Interviewer: The target is a DUF86 domain-containing protein from Gammaproteobacteria: MVEDVVRNKIRSLMRSLERVRTKIPASADALANDVDLQDIVVINLERAVQQAVDIATYVIADHGLRAPSGMADGFRILSEQGWISDATASSMRAATGFRNIAVHEYDKLNWQIVYAIGTVHLDDFRRYVAELNESSAIRL

The starting design is a 65-residue minibinder: MSSEELEEEMVEYLKERYPRAAPEDVEDFVAWLIKLAGRNPRFKRMLIEVLEKSDPRLAELLRNS

Modelled complex:
């Protein structure tokens, strides 16, 4: 069922966020000097973004709406439907921007910015899930 | 200097740093950083503090936003 697919993706998203939270070290310098932590944090942030995009894609397709023109467009479509707020859509678009930078420029990432994202930005993912759950977009 | 001028300067700086990234991805990322910094003073201070040594140019741009 579409509900089960979305719930599984939400579970995977939340698991990835928990990996980031538990693996973020005590300081930005500690992250910058530990390649293993860098890899774990970035892959799980990337996975969280991908799951959020996949959730949007499933919901959009389930409702027969236009196909998104890219990762960020899915969040705009959800916002147009009133299923997530404009602020949440903006935050999720920013997350796709970071993920796309990380894919192409991993060797040049600023690990201090990654540290800051890993400590604060995770709430935006939780807000996204909460807003979708409160909307009519996900049928019981 | 206006917040729009600072945003444009940050975008141009980060496009030079991330030449393989699509320009719109850099633009979205910068817009997000400025909005988050504006609504969350603790995040702004933390980001400036962690950037002081590794990217002092970006720290200065954020401080002026």
């Amino acid at each position: 069922m579409v509900e089960d697919v979305v719930r599984n993706k939400i579970r995977s998203l939340m698991r990835s966020l928990e990996r980031v939270r538990t693996k973020i070290p005590a300081s930005a310098d500690a992250l910058a000097n530990d390649v293993d932590l860098q890899d774990i944090v970035v892959i799980n942030l990337e996975r969280a973004v991908q799951q959020a995009v996949d959730i949007a894609t499933y919901v959009i397709a389930d409702h027969g709406l236009r196909a998104p023109s890219g990762m960020a467009d899915g969040f705009r479509i959800l916002s147009e439907q009133g299923w997530i707020s404009d602020a949440t859509a903006s935050s999720m678009r920013a997350a796709t921007g970071f993920r796309n930078i990380a894919v192409h420029e991993y060797d040049k990432l600023n690990w201090q910015i990654v540290y800051a994202i890993g400590t604060v930005h995770l709430d935006d993912f939780r807000r996204y899930v909460a807003e979708l759950n409160e909307s009519s977009a996900i049928r019981l | 200097m206006s917040s729009e001028e600072l945003e444009e300067e940050m975008v141009e700086y980060l496009k030079e740093r991330y030449p393989r990234a699509a320009p719109e991805d850099v633009e979205d990322f910068v817009a997000w950083l400025i909005k988050l910094a504006g609504r969350n003073p603790r995040f702004k201070r933390m980001l400036i503090e962690v950037l002081e040594k590794s990217d002092p140019r970006l720290a200065e741009l954020l401080r002026n936003s």

How does it sit on the target?

Designer: Every structure and binding effect here is inferred by computation, not observed. Binder helix 2 lays F29 against target F98, I101 and I113, and W32 against A94, I117 and H121. Its D25 hydrogen-bonds to target N100, while D28 and R39 form salt bridges with target R93 and D124. The binder loop carrying Y18 and R20 meets target E105, and helix 3 covers target Q112, I113, A116 and V120.

Interviewer: True or false: D28->L/K35->M/R39->V makes it a weaker binder.

Designer: False, it is predicted to be stronger. L28 rests against target R93 instead of pairing with its charge, M35 grazes S91, and V39 gives up both the bridge to target D124 and an unfavorable approach to R127. No single edit can take the credit. All three carry forward into the baseline, the best design so far.

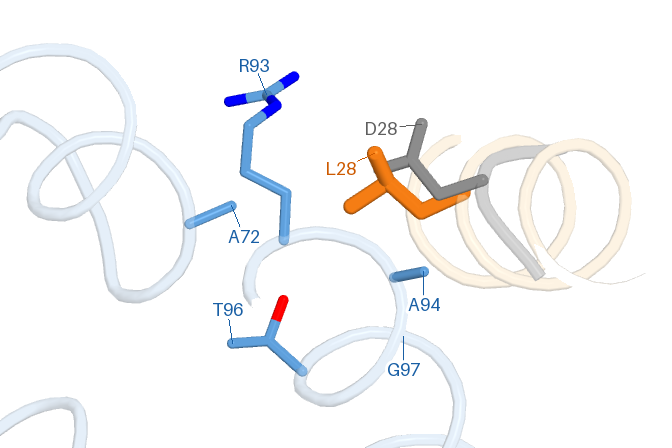
D28->L beside target R93, A94 and G97, with the old side chain gray, the new one orange and target residues blue. These views use one predicted model apiece and draw its polar contacts as dashes; a bond that most other predictions lack is treated as absent in the text.

Interviewer: Does V26->F make this a better binder?

Designer: No, a far worse one in the prediction. Binder V26 only brushes target I101, and the mutant cannot be placed reliably. There may be no room for a ring.

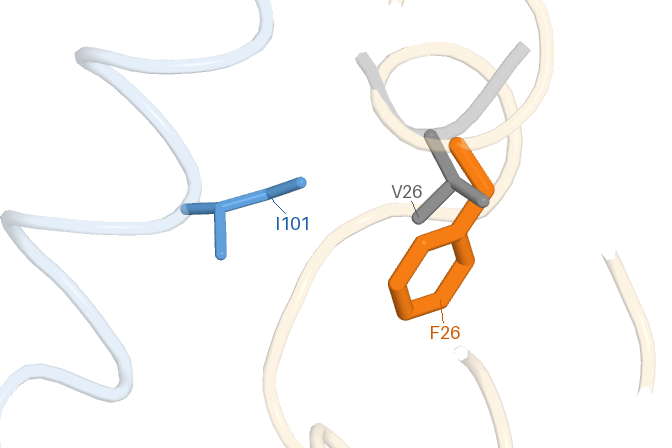
V26->F beside target I101.

Interviewer: Determine whether binding rises after R20->K.

Designer: No, predicted binding stays about flat, so the baseline keeps R20. Lysine loses salt bridges to target E105 and D107 but retains the backbone hydrogen bond to E105. Relief from the like charge of target K108 may offset the loss.

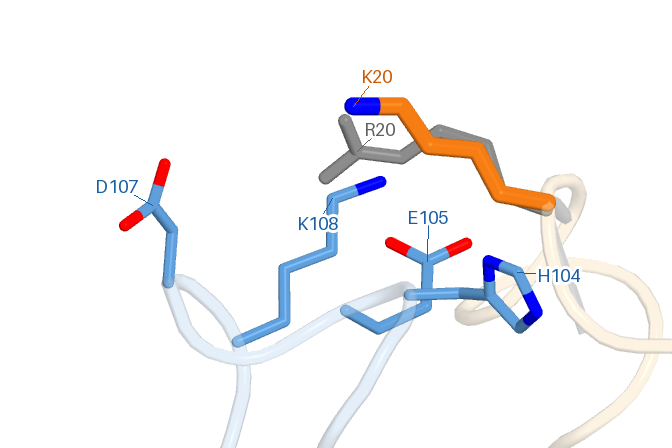
R20->K with target H104, E105, D107 and K108.

Interviewer: With P19->L/D25->N, is binding tightened or loosened?

Designer: Greatly loosened, by the look of the prediction, which finds no convincing pose. Binder P19 may stiffen the loop, and the charge on D25 may strengthen its hydrogen bond to target N100. Either loss could be responsible.

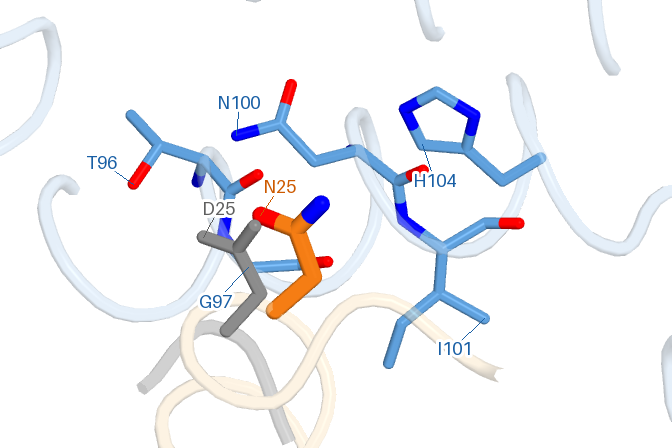
D25->N, laid onto the baseline pose, near target G97 and N100.

Interviewer: True or false: M46->Q weakens binding.

Designer: False, modelled binding is stronger, and Q46 joins the baseline. Methionine lay against target Q112 and I113, whereas glutamine makes no lasting contact. However, binder L28 gains target A94, and W32 gains A95 and F98, so helix 2 may be free to seat better.

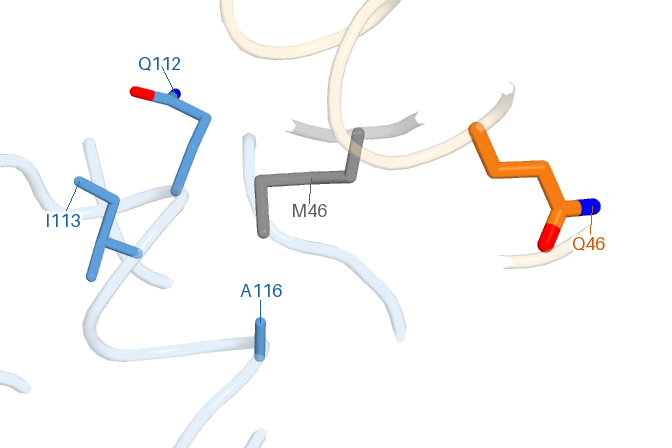
M46->Q near target Q112, I113 and A116.

Interviewer: Does L51->Y improve the binder?

Designer: No, it is predicted to be much worse. Tyrosine still meets target I113, but binder W32 loses a backbone hydrogen bond with target H121 and its contact with F125. In this setting, the larger side chain may shift the binder.

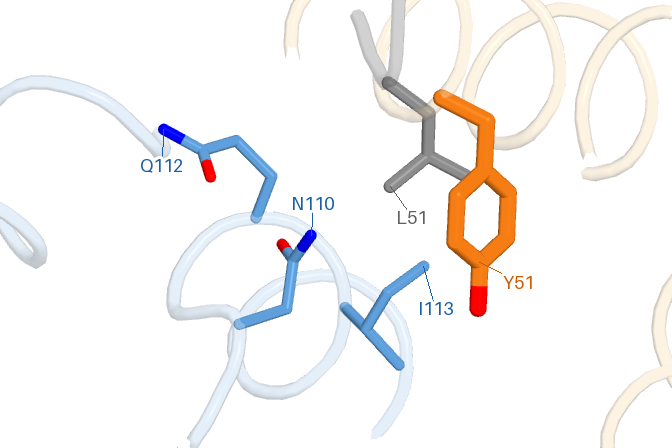
L51->Y near target N110, Q112 and I113.

Interviewer: Determine whether binding rises after R20->K, now that Q46 is present.

Designer: No, computed binding falls sharply. K20 keeps the same contacts with target E105, while binder L28 slips off target A94. That hardly explains so large a drop, but it warns that a neutral edit may not stay neutral on another baseline.

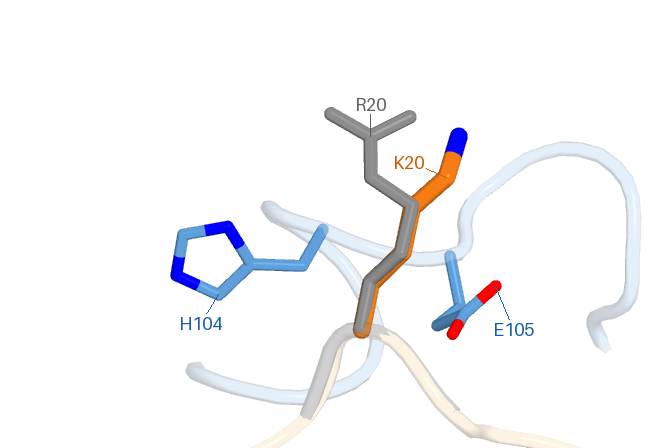
R20->K beside target H104 and E105.

Interviewer: With Y18->I, is binding tightened or loosened?

Designer: Much loosened, as modelled, with no dependable pose. Binder Y18 spreads across target I101, E105 and K108 and hydrogen-bonds to the K108 backbone. Isoleucine has neither its broad ring nor its hydroxyl.

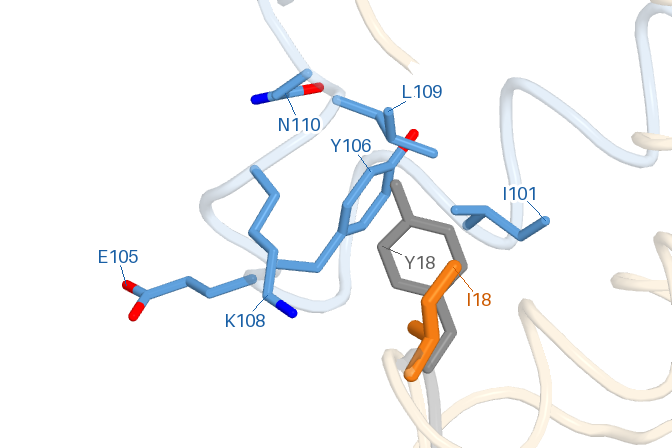
Y18->I among target I101, E105 and K108.

Interviewer: True or false: R17->W/Y18->Q/L36->Q makes a weaker binder.

Designer: True, far weaker by prediction. W17 trades a hydrogen bond to the target K108 backbone for contact with N110. Q18 keeps its own bond to that backbone but packs less widely. Q36 hydrogen-bonds to target H121 while abandoning the nonpolar A116, I117 and V120, plausibly a poor exchange, though the edits cannot be separated.

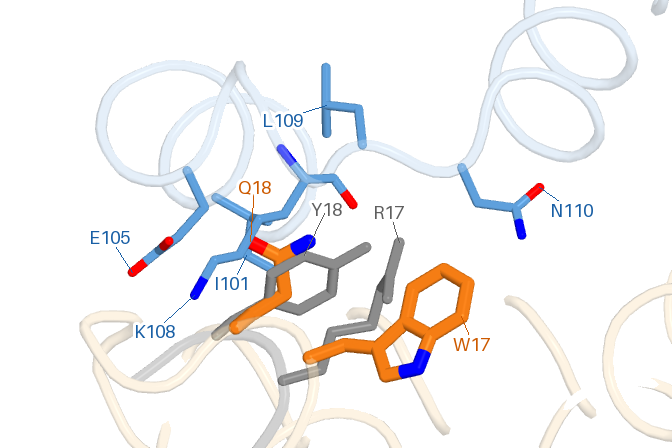
R17->W/Y18->Q near target I101, E105, K108 and N110.

Interviewer: Does D25->M/D55->W make a better binder?

Designer: No, the prediction is far worse. M25 reaches target T96 but loses the side-chain hydrogen bond to N100. Binder D55 only skimmed target N110, and W55 finds no steady partner, perhaps leaving a large ring exposed.

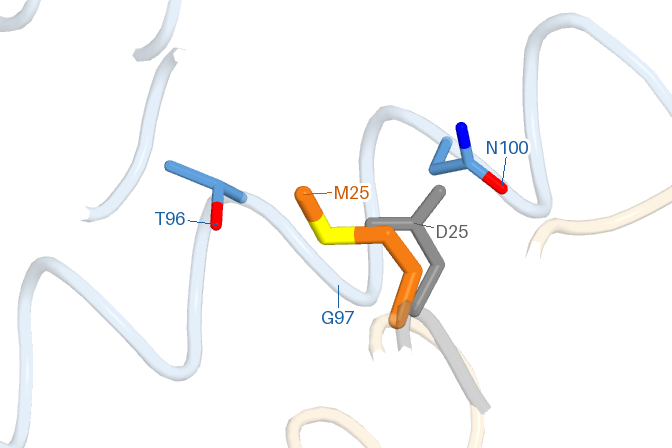
D25->M beside target T96, G97 and N100.

Interviewer: Determine whether binding rises after R17->E/R20->K/E49->A.

Designer: No, it is expected to fall steeply. Glutamate cannot donate the hydrogen bond that R17 gave to the target K108 backbone, and binder position 49 has no stable contact either way. Yet R20->K alone already hurts this baseline, so the cost of E17 is uncertain.

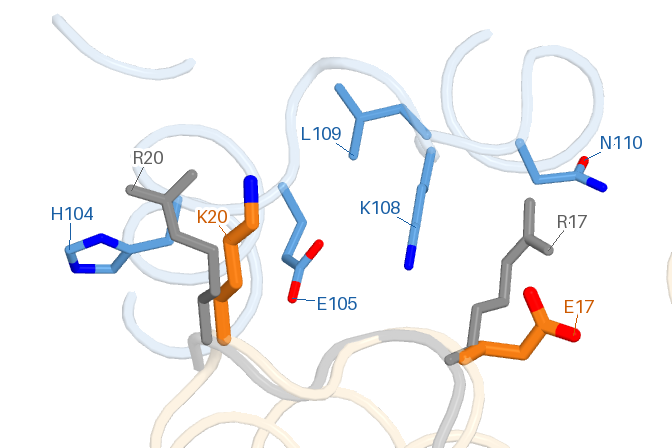
R17->E/R20->K near target E105 and K108.

Interviewer: With L36->V/L47->P, is binding tightened or loosened?

Designer: Considerably loosened, the prediction suggests. The shorter V36 keeps target H121 but no longer reaches A116, I117 or V120. P47 loses a faint contact with target A116 and, lacking a backbone NH, may also distort helix 3.

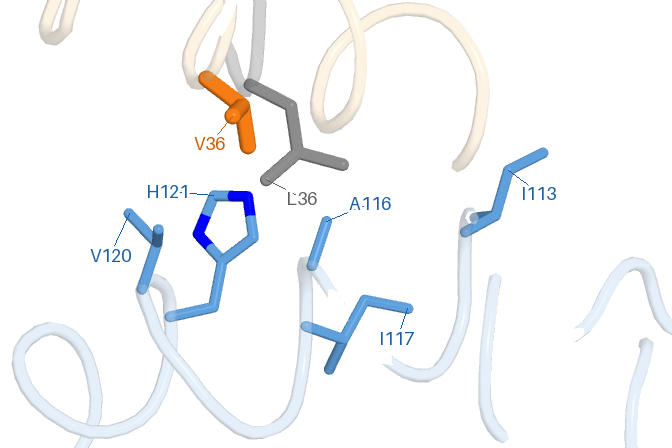
L36->V near target A116, I117, V120 and H121.

Interviewer: True or false: Y18->M/L28->G/V50->I weakens the binder.

Designer: True, it is modelled as far weaker, and its placement is uncertain. The mutant removes the Y18 ring, strips away the leucine lying on target R93, A94 and G97, and enlarges the residue beside target Q112. Glycine may also destabilize helix 2.

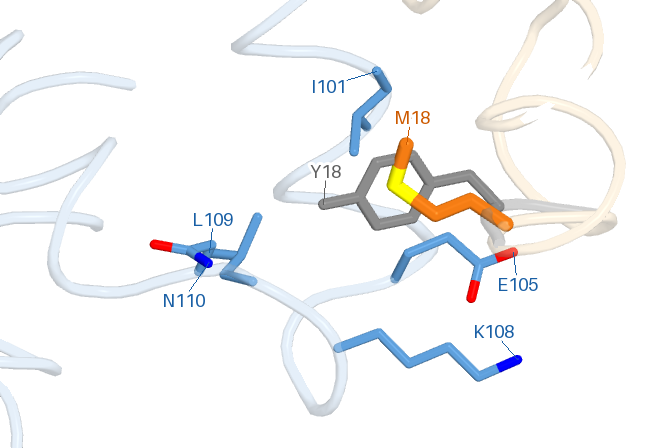
Y18->M, laid onto the baseline pose, near target I101, E105 and K108.

Interviewer: Does V39->R/L51->Y make this a better binder?

Designer: Yes, a far better one by prediction, and both edits enter the baseline. V39 hardly reached target V120, while R39 restores the salt bridge to D124, despite nearby R127. Y51 only grazes target I113. Binder A21 gains a backbone hydrogen bond to target E105, and binder N40 meets V120. Since L51->Y alone did badly on the same baseline, arginine appears to make the difference, though whether tyrosine helps alongside it is unknown.

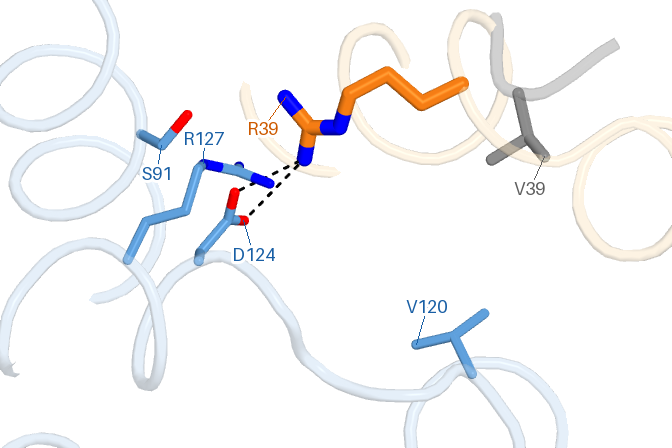
V39->R near target V120, D124 and R127.

Interviewer: Determine whether binding rises after R42->Q/L47->Q/Y51->R.

Designer: No, predicted binding drops a long way, and no clear pose emerges. Binder R42 was peripheral, but L47 sat against target I113 with Y51 close by. Glutamine and arginine probably make poor neighbors for that nonpolar side chain.

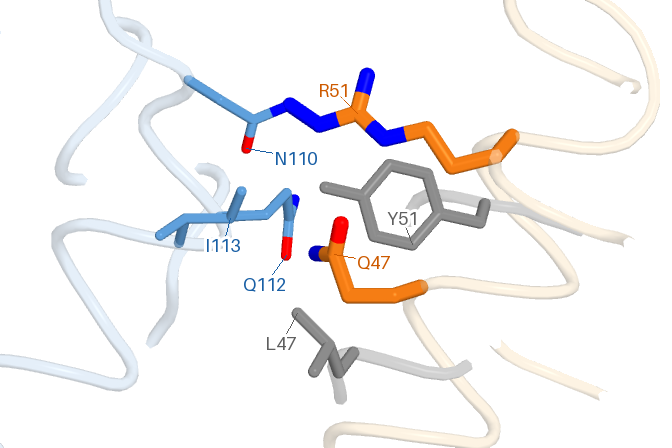
L47->Q/Y51->R near target N110, Q112 and I113.

Interviewer: With R20->L/W32->L, is binding tightened or loosened?

Designer: Loosened, going by the prediction. L20 preserves the contacts with target E105. Binder W32 spanned target A94, A95, F98, I117 and L122 and hydrogen-bonded to D124, whereas L32 reaches only A94 and H121. The lost ring is a likely cause, but position 20 has also been sensitive.

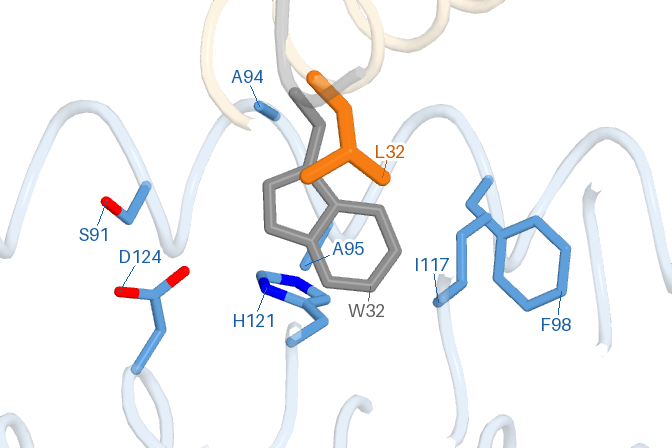
W32->L among target A94, F98, I117, H121 and D124.

Interviewer: True or false: Y18->E/P19->R/F29->I makes a weaker binder.

Designer: True, it is computed to be much weaker, without a trustworthy pose. Both aromatic rings on target I101 disappear, including F29, which also covered G97, F98 and I117. The binder loop loses its proline too, so the cause may be shared.

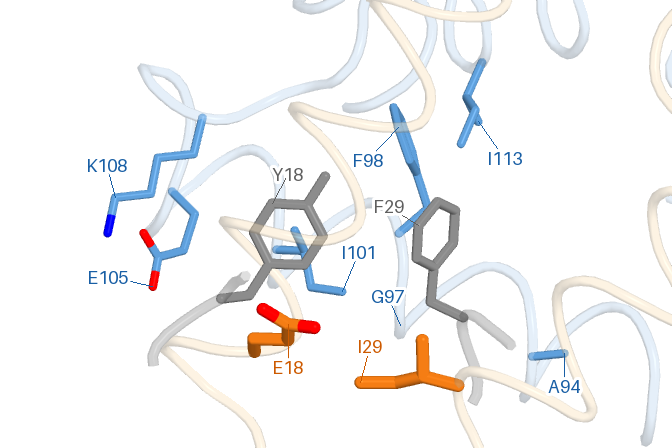
Y18->E/F29->I, laid onto the baseline pose, near target F98, I101, E105 and K108.

Interviewer: Does L36->W improve the binder?

Designer: No, it is predicted to be far worse. L36 touches the target only lightly in this baseline. W36 presses on target V120, H121 and D124 and hydrogen-bonds to D124, but binder A21, F29 and F43 each lose a contact. The added bulk may lever the binder out of position.

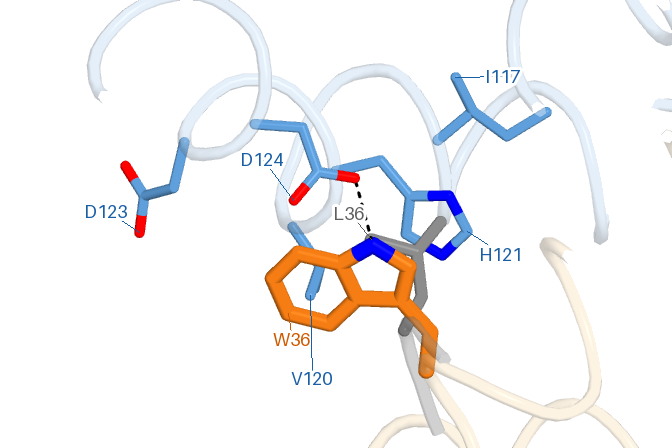
L36->W near target V120, H121 and D124.

Interviewer: Determine whether binding rises after D25->L.

Designer: No, modelled binding falls heavily, and the pose becomes unreliable. Leucine cannot replace the aspartate's hydrogen bond to target N100. Together with the asparagine and methionine mutants, this single edit suggests a preference for the carboxylate.

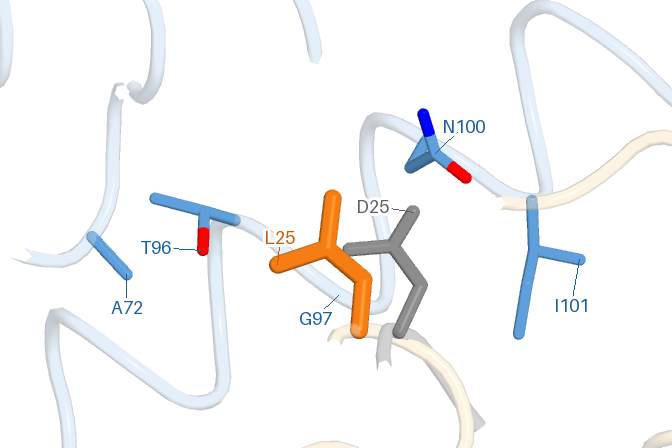
D25->L near target G97, N100 and I101.

Interviewer: Which design comes out best overall?

Designer: The one carrying D28->L/K35->M/M46->Q/L51->Y, with its original R39 restored. It is predicted to bind far better than the start, with a confidently modelled interface. Its sequence is: MSSEELEEEMVEYLKERYPRAAPEDVELFVAWLIMLAGRNPRFKRQLIEVYEKSDPRLAELLRNS

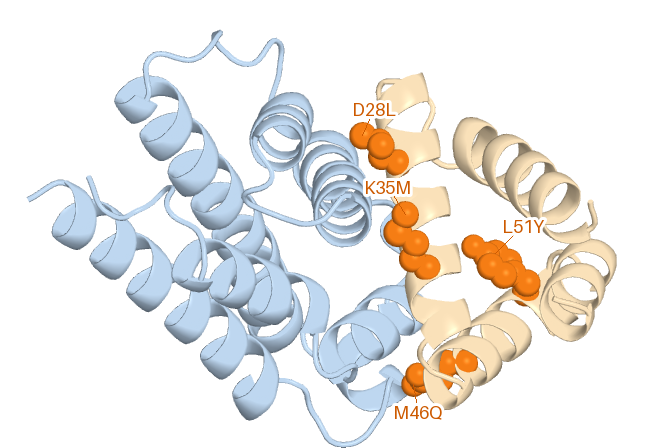
The final complex, with the target pale blue, the binder pale orange and side chains that differ from the start as orange spheres.

Interviewer: What does this target want from a binder?

Designer: The predictions favor an aromatic core, with binder F29 and W32 over the target surface around A94, F98 and I117, and Y18 across target I101, E105 and K108. Nonpolar side chains flank it: binder L28 and M35 near target A94, and F43, L47 and V50 along the target helix from Q112 to V120. At the edges they favor specific polar pairs: binder D25 with target N100, R39 with target D124, R17 and Y18 with the target K108 backbone, and the binder loop backbone with target E105. Glutamine is preferred to methionine at binder position 46.

They disfavor large rings at binder positions 26 and 36, replacing D25 or Y18, and mutants that shrink the aromatic core or put glutamine or proline at 47. Edits at 20 and 51 fare differently depending on the rest of the binder, so each needs judging in the design that will carry it.